# Fitting a minibinder to a response regulator domain

The surface we are looking at belongs to a response regulatory domain-containing protein, and the sequence here may be just one domain of it. The binder covered one face of a target helix, where leucine, isoleucine and valine lay among polar and charged side chains, along with the neighbouring loops.

Here is the target: MEIKPIFLIIEDNLIDQLVIKQLLTKVLDIDQIIIANNGREGIQWLVTKNNDRPLIILLDIQMPIMNGFEFLEEFHKLKKGIKKGIQIYILSSTLDPDEIAAITANKYVSAFLNKPFPIDEFKTILLNY

And here is the starting minibinder, 63 residues long: DIELLVKILAEFIKQGEVSEEEYRLFKAVIEHEDIFFDDNPELKERFAKLFERFRKLYERLNQ

Folding the sequences together gives this model.
Amino acid sequence: MEIKPIFLIIEDNLIDQLVIKQLLTKVLDIDQIIIANNGREGIQWLVTKNNDRPLIILLDIQMPIMNGFEFLEEFHKLKKGIKKGIQIYILSSTLDPDEIAAITANKYVSAFLNKPFPIDEFKTILLNY
Amino acid sequence: DIELLVKILAEFIKQGEVSEEEYRLFKAVIEHEDIFFDDNPELKERFAKLFERFRKLYERLNQ
């Protein structure tokens, strides 16, 4: 039996949520997707989760309440056991090289993905791991 | 809910507002339309027609 990762989508935009969920389901055959509408909801889910499956976080940077940078600060404070084996991919529409550099410098960030969610590029990334 | 995508697109056209981010998002949907509308060819055709109207609106606003 193949073990598939769980996805946590941290995104406030309903259209982006629906598009990402559909692409993950149909292209990658993902069976468990959690939606958090902001960084605080994402942290809440992480501290209460109970799972052995790999976890991939798709994190939008520009959100109200707790933006993606604030999420990464709170993520850093979490216990090591909670953070183990988690991959974080940043989603953003930014073309600003300074902003992209700041994003990719964070040690928890596996890659930057330019919105709209690039399912074909992402599939290639996962296949190389 | 995929039907929601069609309703939202129709609403953007009605309001006459198109941002570049919105355009790129719906363009990505149309580029993968078989994935999004696999089980509903009528919804697929409706979305495609709406997207052409949306594209023309976007181009007009950004001439």
């Amino acid at each position: 039996m193949e073990i598939k990762p769980i996805f946590l989508i941290i995104e406030d935009n309903l259209i982006d949520q629906l598009v990402i969920k559909q692409l993950l389901t149909k292209v990658l055959d993902i069976d468990q997707i959690i939606i958090a509408n902001n960084g605080r909801e994402g942290i809440q889910w992480l501290v209460t989760k109970n799972n052995d499956r790999p976890l991939i976080i798709l994190l939008d940077i520009q959100m109200p309440i707790m933006n993606g940078f604030e999420f990464l600060e709170e993520f850093h404070k979490l216990k090591k056991g909670i953070k183990k084996g988690i991959q974080i991919y940043i989603l953003s529409s930014t073309l600003d090289p300074d902003e992209i550099a700041a994003i990719t410098a964070n040690k928890y960030v596996s890659a930057f993905l330019n919105k709209p969610f690039p399912i074909d590029e992402f599939k290639t990334i996962l296949l190389n791991y | 809910d995929i039907e929601l995508l069609v309703k939202i697109l129709a609403e953007f056209i009605k309001q006459g507002e198109v941002s570049e981010e919105e355009y790129r998002l719906f363009k990505a949907v149309i580029e993968h339309e078989d994935i999004f509308f696999d089980d509903n060819p009528e919804l697929k055709e409706r979305f495609a027609k709406l997207f052409e109207r949306f594209r023309k609106l976007y181009e007009r606003l950004n001439q």

Every structure and every shift in binding that follows was predicted by computation, and none was confirmed by measurement. Each step altered the best design so far, which I will call the parent sequence, and changes were always made in the binder.

## The second helix and the N-terminus

Step 1 was E21R + F36L, at opposite ends of the binder's second helix. E21 had hydrogen-bonded to target S93, while F36 had rested against target V19, Q22 and L23. With this pair, the predicted association with the target improved, and both changes were carried forward. R21 formed a salt bridge with target D16, despite the positive charge of target K115 nearby, and L36 lay against target Q22, L23 and K26. Either the new charge pair or the smaller hydrophobic side chain could have helped, but we cannot separate them.

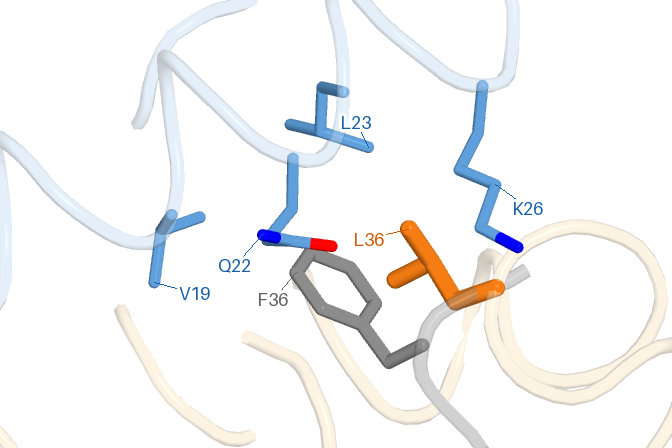
F36L beside target V19, Q22, L23 and K26, with the old side chain in gray, the new one in orange and the target's residues in blue. Only one of the repeated predictions is pictured each time, with dashes for its possible hydrogen bonds; some don't hold up in repeat predictions, and the text doesn't count them.

Step 2 combined F26D + I35V on the same helix. F26 had only grazed target I15, and I35 had leaned on target K26 and V27. The variant showed far poorer predicted binding and was dropped. It could not be placed reliably on the target. A carboxylate near a hydrophobic patch may have been costly, as may the shorter side chain at position 35.

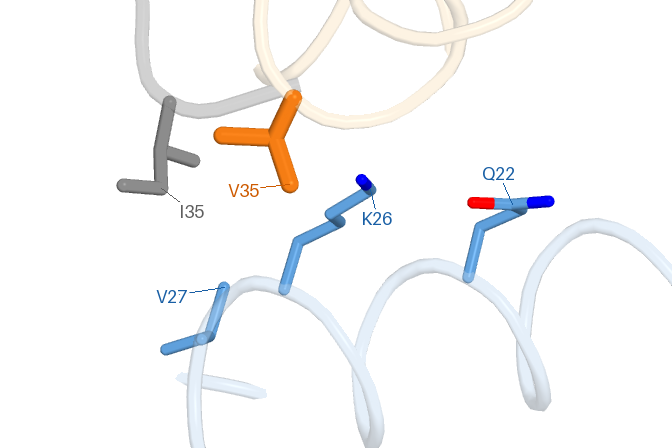
I35V with target Q22, K26 and V27.

Step 3, D1S, took us to the binder's first residue, which had made glancing contact with target L18 and Q22. This variant's modelled binding fell far short of the parent sequence, so D1 stayed. No dependable arrangement of the complex emerged, and such slight contacts do not explain so large a loss.

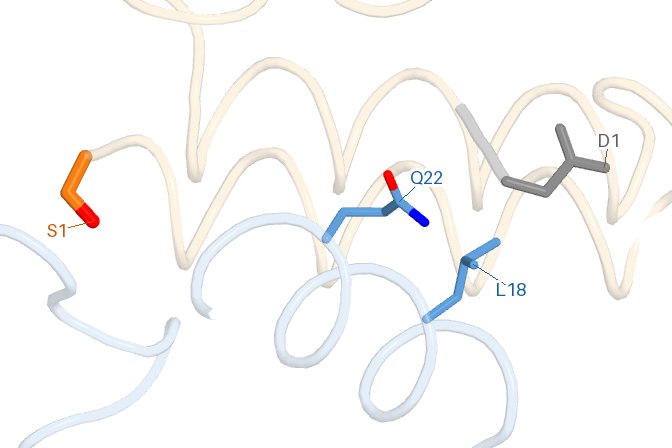
D1S laid onto the earlier design's pose, near target L18 and Q22.

Step 4 was A28H, midway along the second helix, where alanine had sat against target P116. Set against the parent sequence, predicted binding came out better, and H28 was kept. The histidine still touched the proline and added a hydrogen bond to the backbone of target F117. An alanine side chain cannot make that bond, so reaching an exposed piece of main chain is a plausible source of the gain.

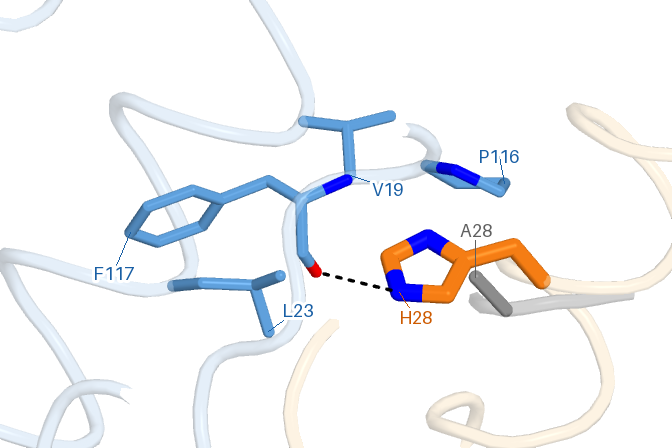
A28H among target V19, L23, P116 and F117.

Step 5, L25Y + L36V, replaced two leucines of the second helix. L25 had contacted target I15 and D16, and L36 target Q22 and L23. With these changes, the computed association deteriorated sharply, and neither was kept. There was no trustworthy pose to inspect. The rigid tyrosine ring may have fitted badly, or the short, branched valine may have lacked reach.

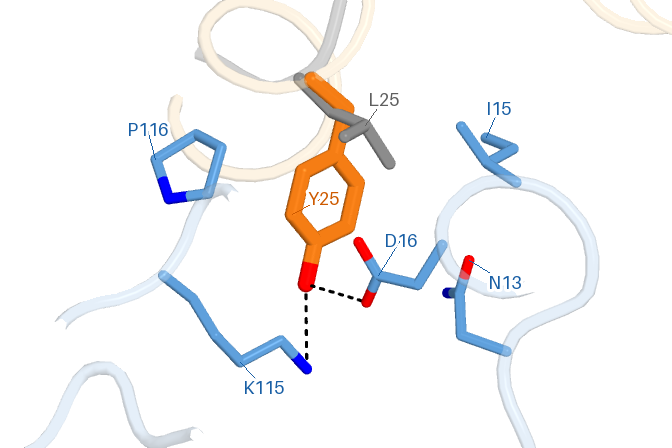
L25Y with target N13, I15, D16, K115 and P116.

## Where the second helix meets its loop

Step 6 was F37L, near the end of the second helix, at a residue with no consistent contact with the target. The variant showed poorer predicted binding, and F37 stayed. Leucine did not engage the target either, but the salt bridge between binder D38 and target K26 disappeared. Perhaps the phenylalanine helped position the following loop, which would let it matter without touching the target.

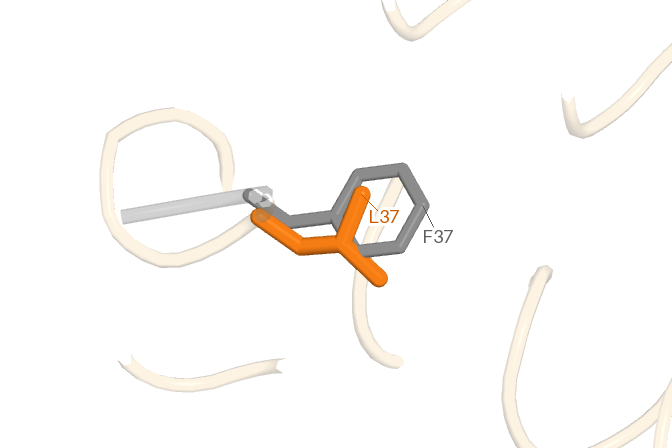
F37L on the binder, with no target residue close enough to be drawn.

In step 7, I35Q put an amide where isoleucine had met target K26 and V27. In the model, its binding underperformed the parent sequence, and it was set aside. Glutamine held on to target V27 but lost K26, and new contacts elsewhere did not compensate. Lysine has a long hydrocarbon stem beneath its charge, and that stem together with the valine probably suited a hydrophobic partner better.

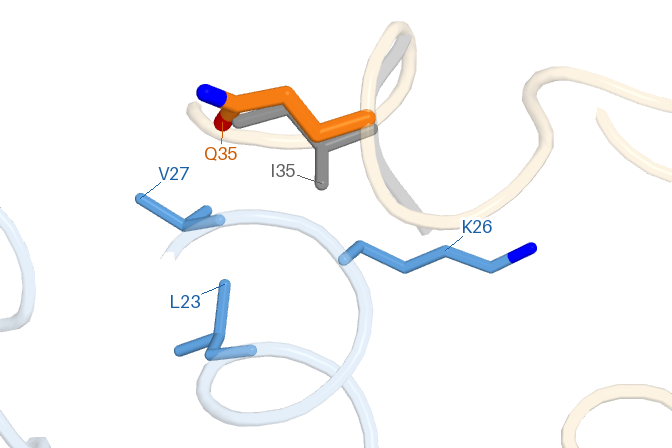
I35Q beside target L23, K26 and V27.

Step 8 moved into the loop with D38V. The aspartate had lain against target K26 and formed a salt bridge with it. Compared with the parent sequence, predicted binding was about equivalent, and the change was not adopted. Valine still touched the lysine, and the backbone of binder L36 gained a hydrogen bond to target Q22. That bond may have offset the lost charge pair, or the pair may have been worth little, as is common where water competes.

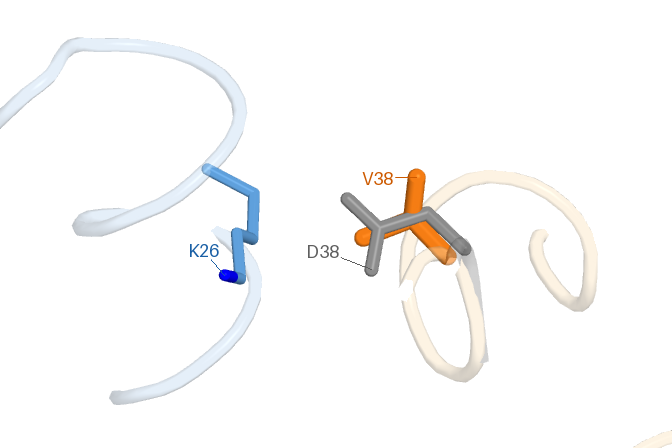
D38V next to target K26.

Step 9 was L36K, at the helical position that had rested on target Q22 and L23. With lysine there, the predicted association deteriorated greatly, so the leucine remained. The binder had no reliable placement. My reading is that a charged group was hard to accommodate against the target's leucine, where it would give up water with no opposite charge in return.

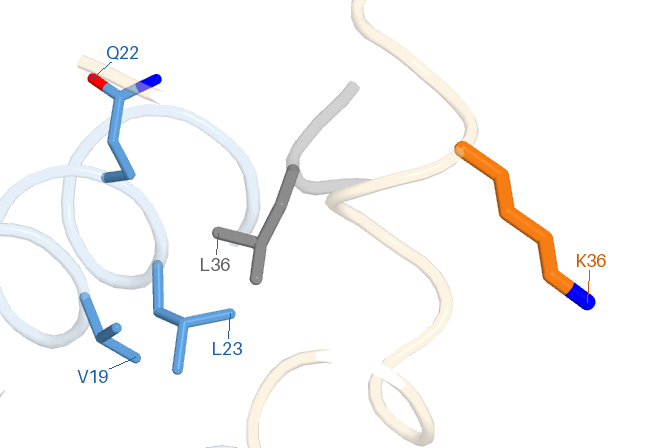
L36K laid onto the earlier design's pose, with target V19, Q22 and L23.

## The first helix

Step 10, I2N, changed a first-helix residue that had pressed against target Q22. The variant showed much poorer computed binding and was discarded. Asparagine made no lasting contact, and the binder shifted. Its L4, L5 and I8 lost contact with target L18, V19 and I15, respectively, while the backbone of binder I35 and D38 took up hydrogen bonds to target Q22. This suggests that the isoleucine helped seat the whole first helix.

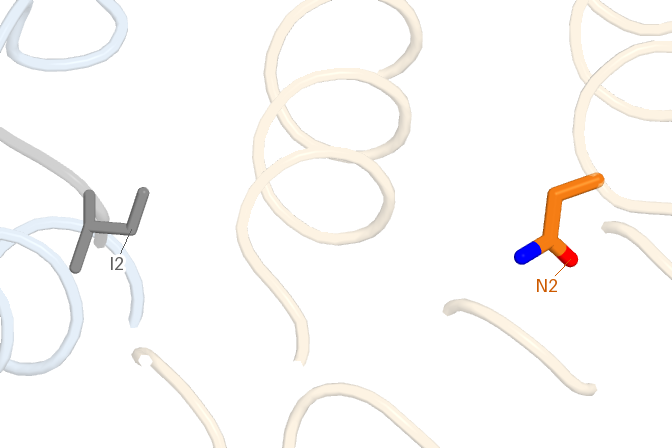
I2N with the old binder laid onto the new pose and no target residue close enough to be drawn.

Step 11 was L4F, two residues along, where leucine had touched target L18. Its predicted binding roughly paralleled the parent sequence, which was retained. The ring only brushed the same target leucine, so the extra bulk apparently found no extra surface to cover.

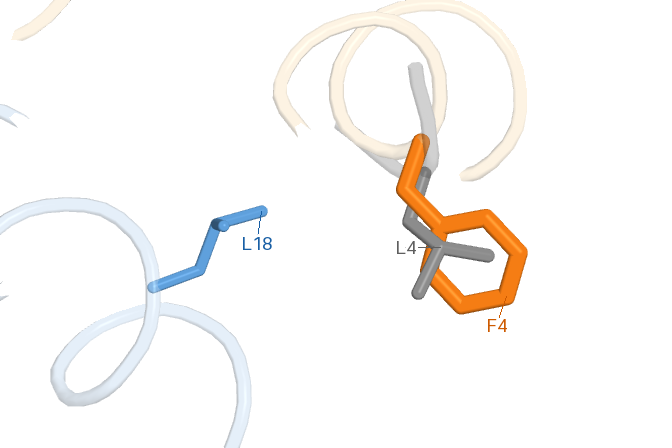
L4F beside target L18.

## Facing the target's D16 and K115

Step 12, L25R, returned to the second-helix leucine lying on target I15 and D16. Against the parent sequence, predicted binding came out far better, and R25 was carried forward. Arginine preserved both contacts, extended to target N13 and formed a salt bridge with target D16. Binder L5 also gained contact with target I15. The likely explanation is that arginine did two jobs, its stem replacing the leucine's packing while its tip paired with the carboxylate. That seems to have outweighed any repulsion from nearby target K115.

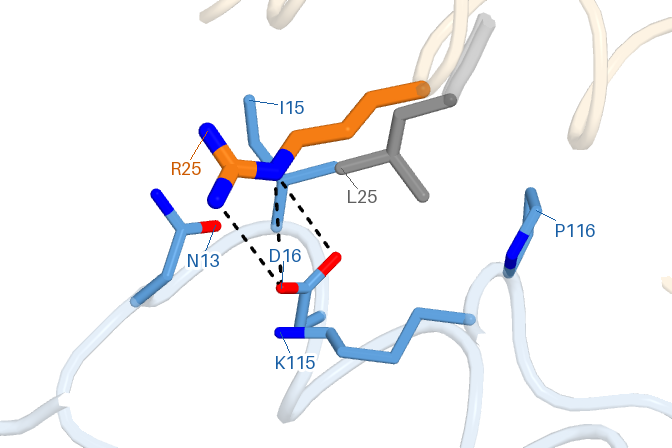
L25R among target N13, I15, D16, K115 and P116.

Step 13 reversed the charge next door with R24E. By this point, R24 made only faint contact with target S93, K115 and P116. With glutamate, the modelled association seemed to hold, and the parent sequence stayed as it was. E24 found no steady partner, even with a target lysine in the neighbourhood, so this position probably contributed little.

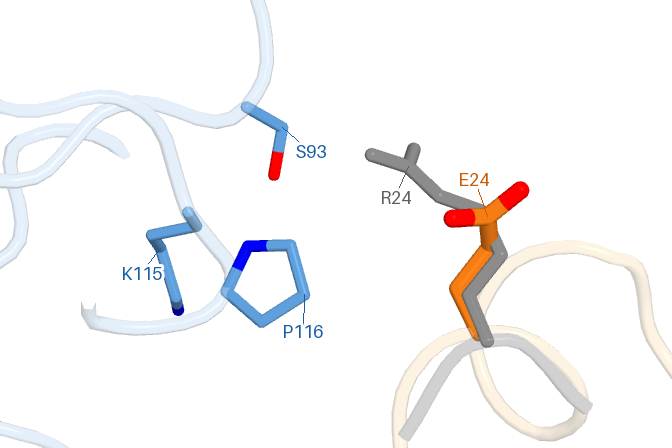
R24E with target S93, K115 and P116.

## Along the target helix

Step 14 was I2K, again replacing the first-helix isoleucine that met target Q22. The variant showed far poorer predicted binding and was not kept. Lysine made no stable contact, and the binder shifted much as it had with asparagine: its L4 left target L18, and its L5 left target I15 and V19. A neutral polar residue and a charged one had now behaved alike, which points to a need for isoleucine's hydrophobic shape.

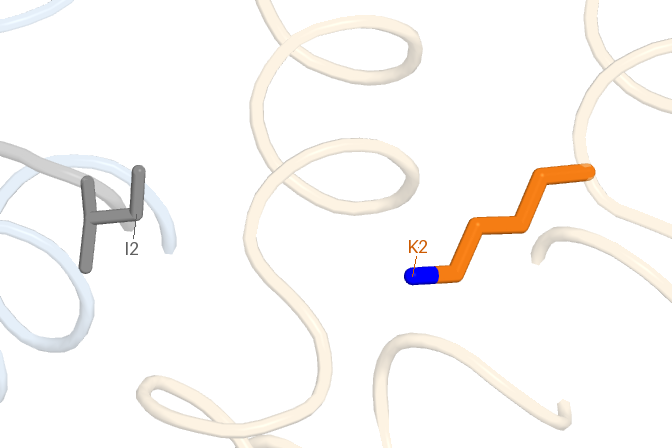
I2K with the old binder laid onto the new pose, where no target residue is near enough to be drawn.

Step 15, I35R, revisited the second-helix residue resting on target K26 and V27. Its computed binding underperformed the parent sequence by a wide margin, and I35 stayed. Arginine retained target V27 and even made a salt bridge with target D120, but it gave up target K26. Meanwhile, binder H28 lost its hydrogen bond to target F117, binder H32 left target L23, and binder L5 left target V19. The new charge pair apparently came at the expense of the surrounding fit.

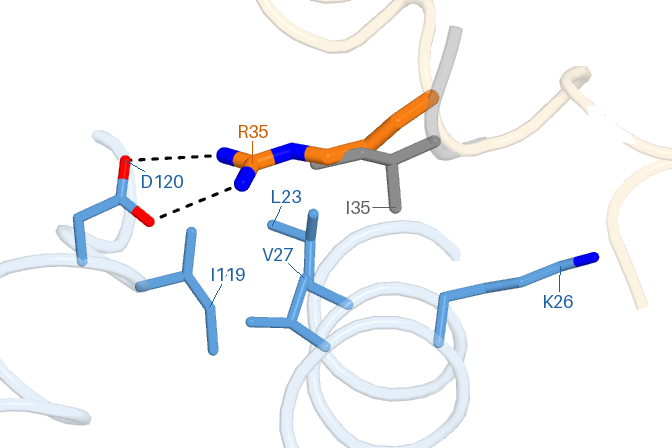
I35R with target L23, K26, V27, I119 and D120.

Step 16 was L36S, placing a small hydroxyl side chain where leucine had covered target Q22 and L23. Relative to the parent sequence, predicted binding was far worse, and the change was rejected. No convincing pose emerged. Because serine is uncharged, charge alone could not account for this position's sensitivity. What serine and lysine shared was the removal of leucine's branched hydrophobic surface.

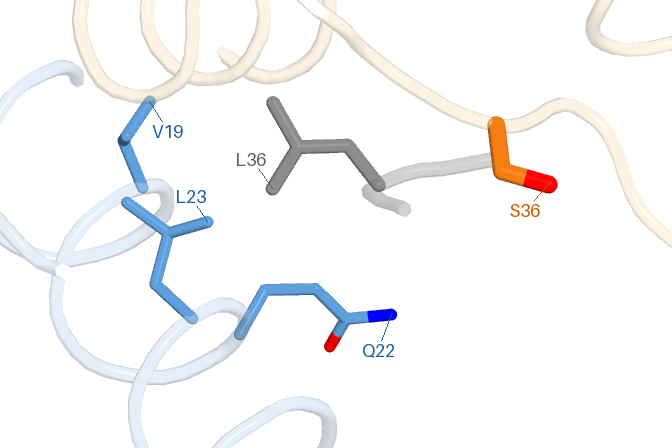
L36S laid onto the earlier design's pose, beside target V19, Q22 and L23.

Step 17 changed both helices with I2Y + L36Q. Both old residues had touched target Q22, and L36 had also touched target L23. With this pair, the predicted association deteriorated severely, and the parent sequence stood. The binder took a different pose, with Y2 on target L14 and I15 and Q36 lacking any steady contact. Both positions had been sensitive on their own, so either change could have dislodged it.

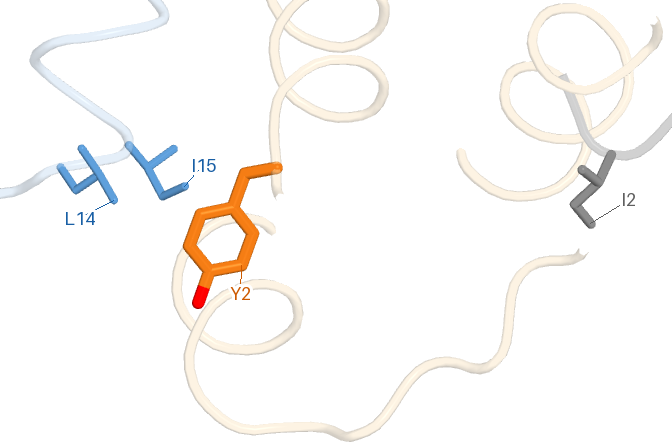
I2Y with the old binder laid onto the new pose, near target L14 and I15.

Step 18, R25H, replaced the arginine that spanned target N13, I15 and D16 and paired with the aspartate. The variant showed much poorer modelled binding, so R25 remained. Histidine hydrogen-bonded to target N13 and still touched target I15, but no longer engaged D16. The bond from binder H28 to target F117 was lost too, along with some first-helix packing. Shorter and mostly neutral, histidine probably lacked the reach and charge that arginine supplied.

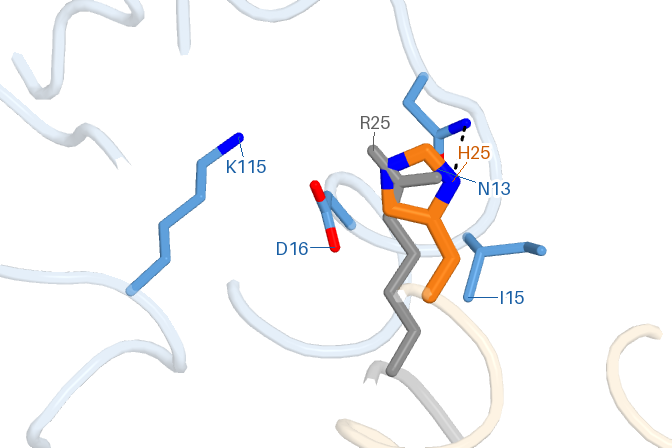
R25H with target N13, I15, D16 and K115.

Step 19 was D38Y, at the loop aspartate that touched and paired with target K26. Its expected binding was about level with the parent sequence, and D38 was retained. Tyrosine only skimmed the lysine, while binder L36 gained contact with target V19. As with valine, the salt bridge at this position appeared dispensable.

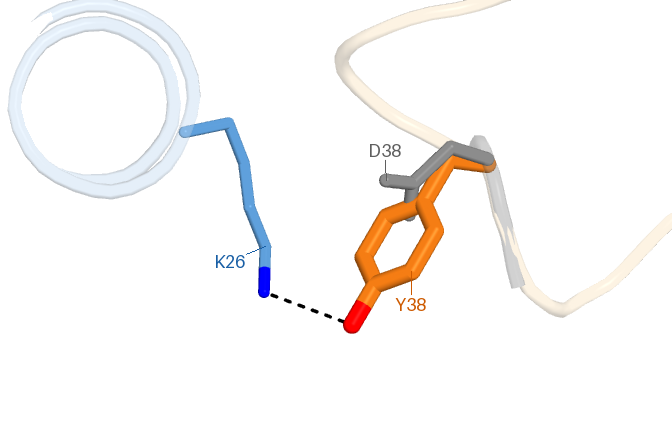
D38Y next to target K26.

## The interface as a whole

The best design was the one from step 12. It carried E21R + L25R + A28H + F36L, its interface was modelled with confidence, and its predicted binding was far better than that of the starting design.

Here is its sequence: DIELLVKILAEFIKQGEVSEREYRRFKHVIEHEDILFDDNPELKERFAKLFERFRKLYERLNQ

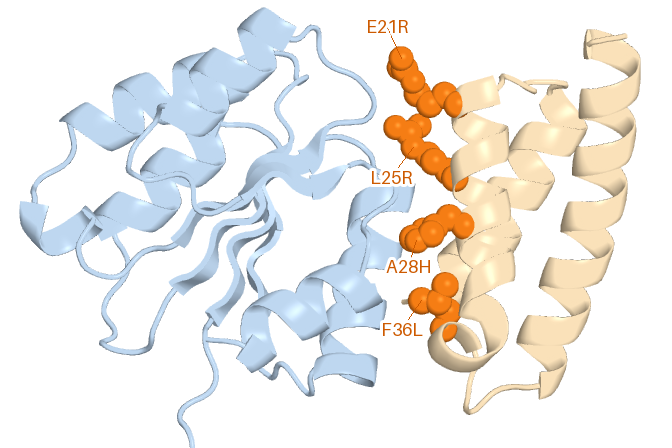
The whole final complex, with the target in pale blue, the binder in pale orange and the side chains that differ from the start as orange spheres.

So what did this target want from a binder? The predictions favored hydrophobic side chains along the target helix. On the binder's first helix, I2 met target Q22, while L4, L5 and I8 together covered target L14, I15, L18 and V19. On the second, I35 and L36 covered target Q22, L23, K26 and V27, with binder F26 touching target I15 and binder H32 touching target L23. Even the target's glutamine and lysine served as packing surfaces.

Beside that strip, the predictions favored two well-placed polar residues: an arginine at binder position 25, long enough to pack on target I15 and pair with D16, and a histidine at position 28, touching target P116 and bonding to the backbone of F117. Each was supported by a change made alone. Binder R21 was never tested alone and had no steady contact in the final interface.

The predictions argued against polar or charged replacements at binder positions 2, 35 and 36, even one that offered a new salt bridge, and against trading R25 for histidine. They also favored leaving binder D1 and F37 alone, although neither had much direct contact with the target. Positions 4, 24 and 38 tolerated the changes tried, with no predicted gain in binding.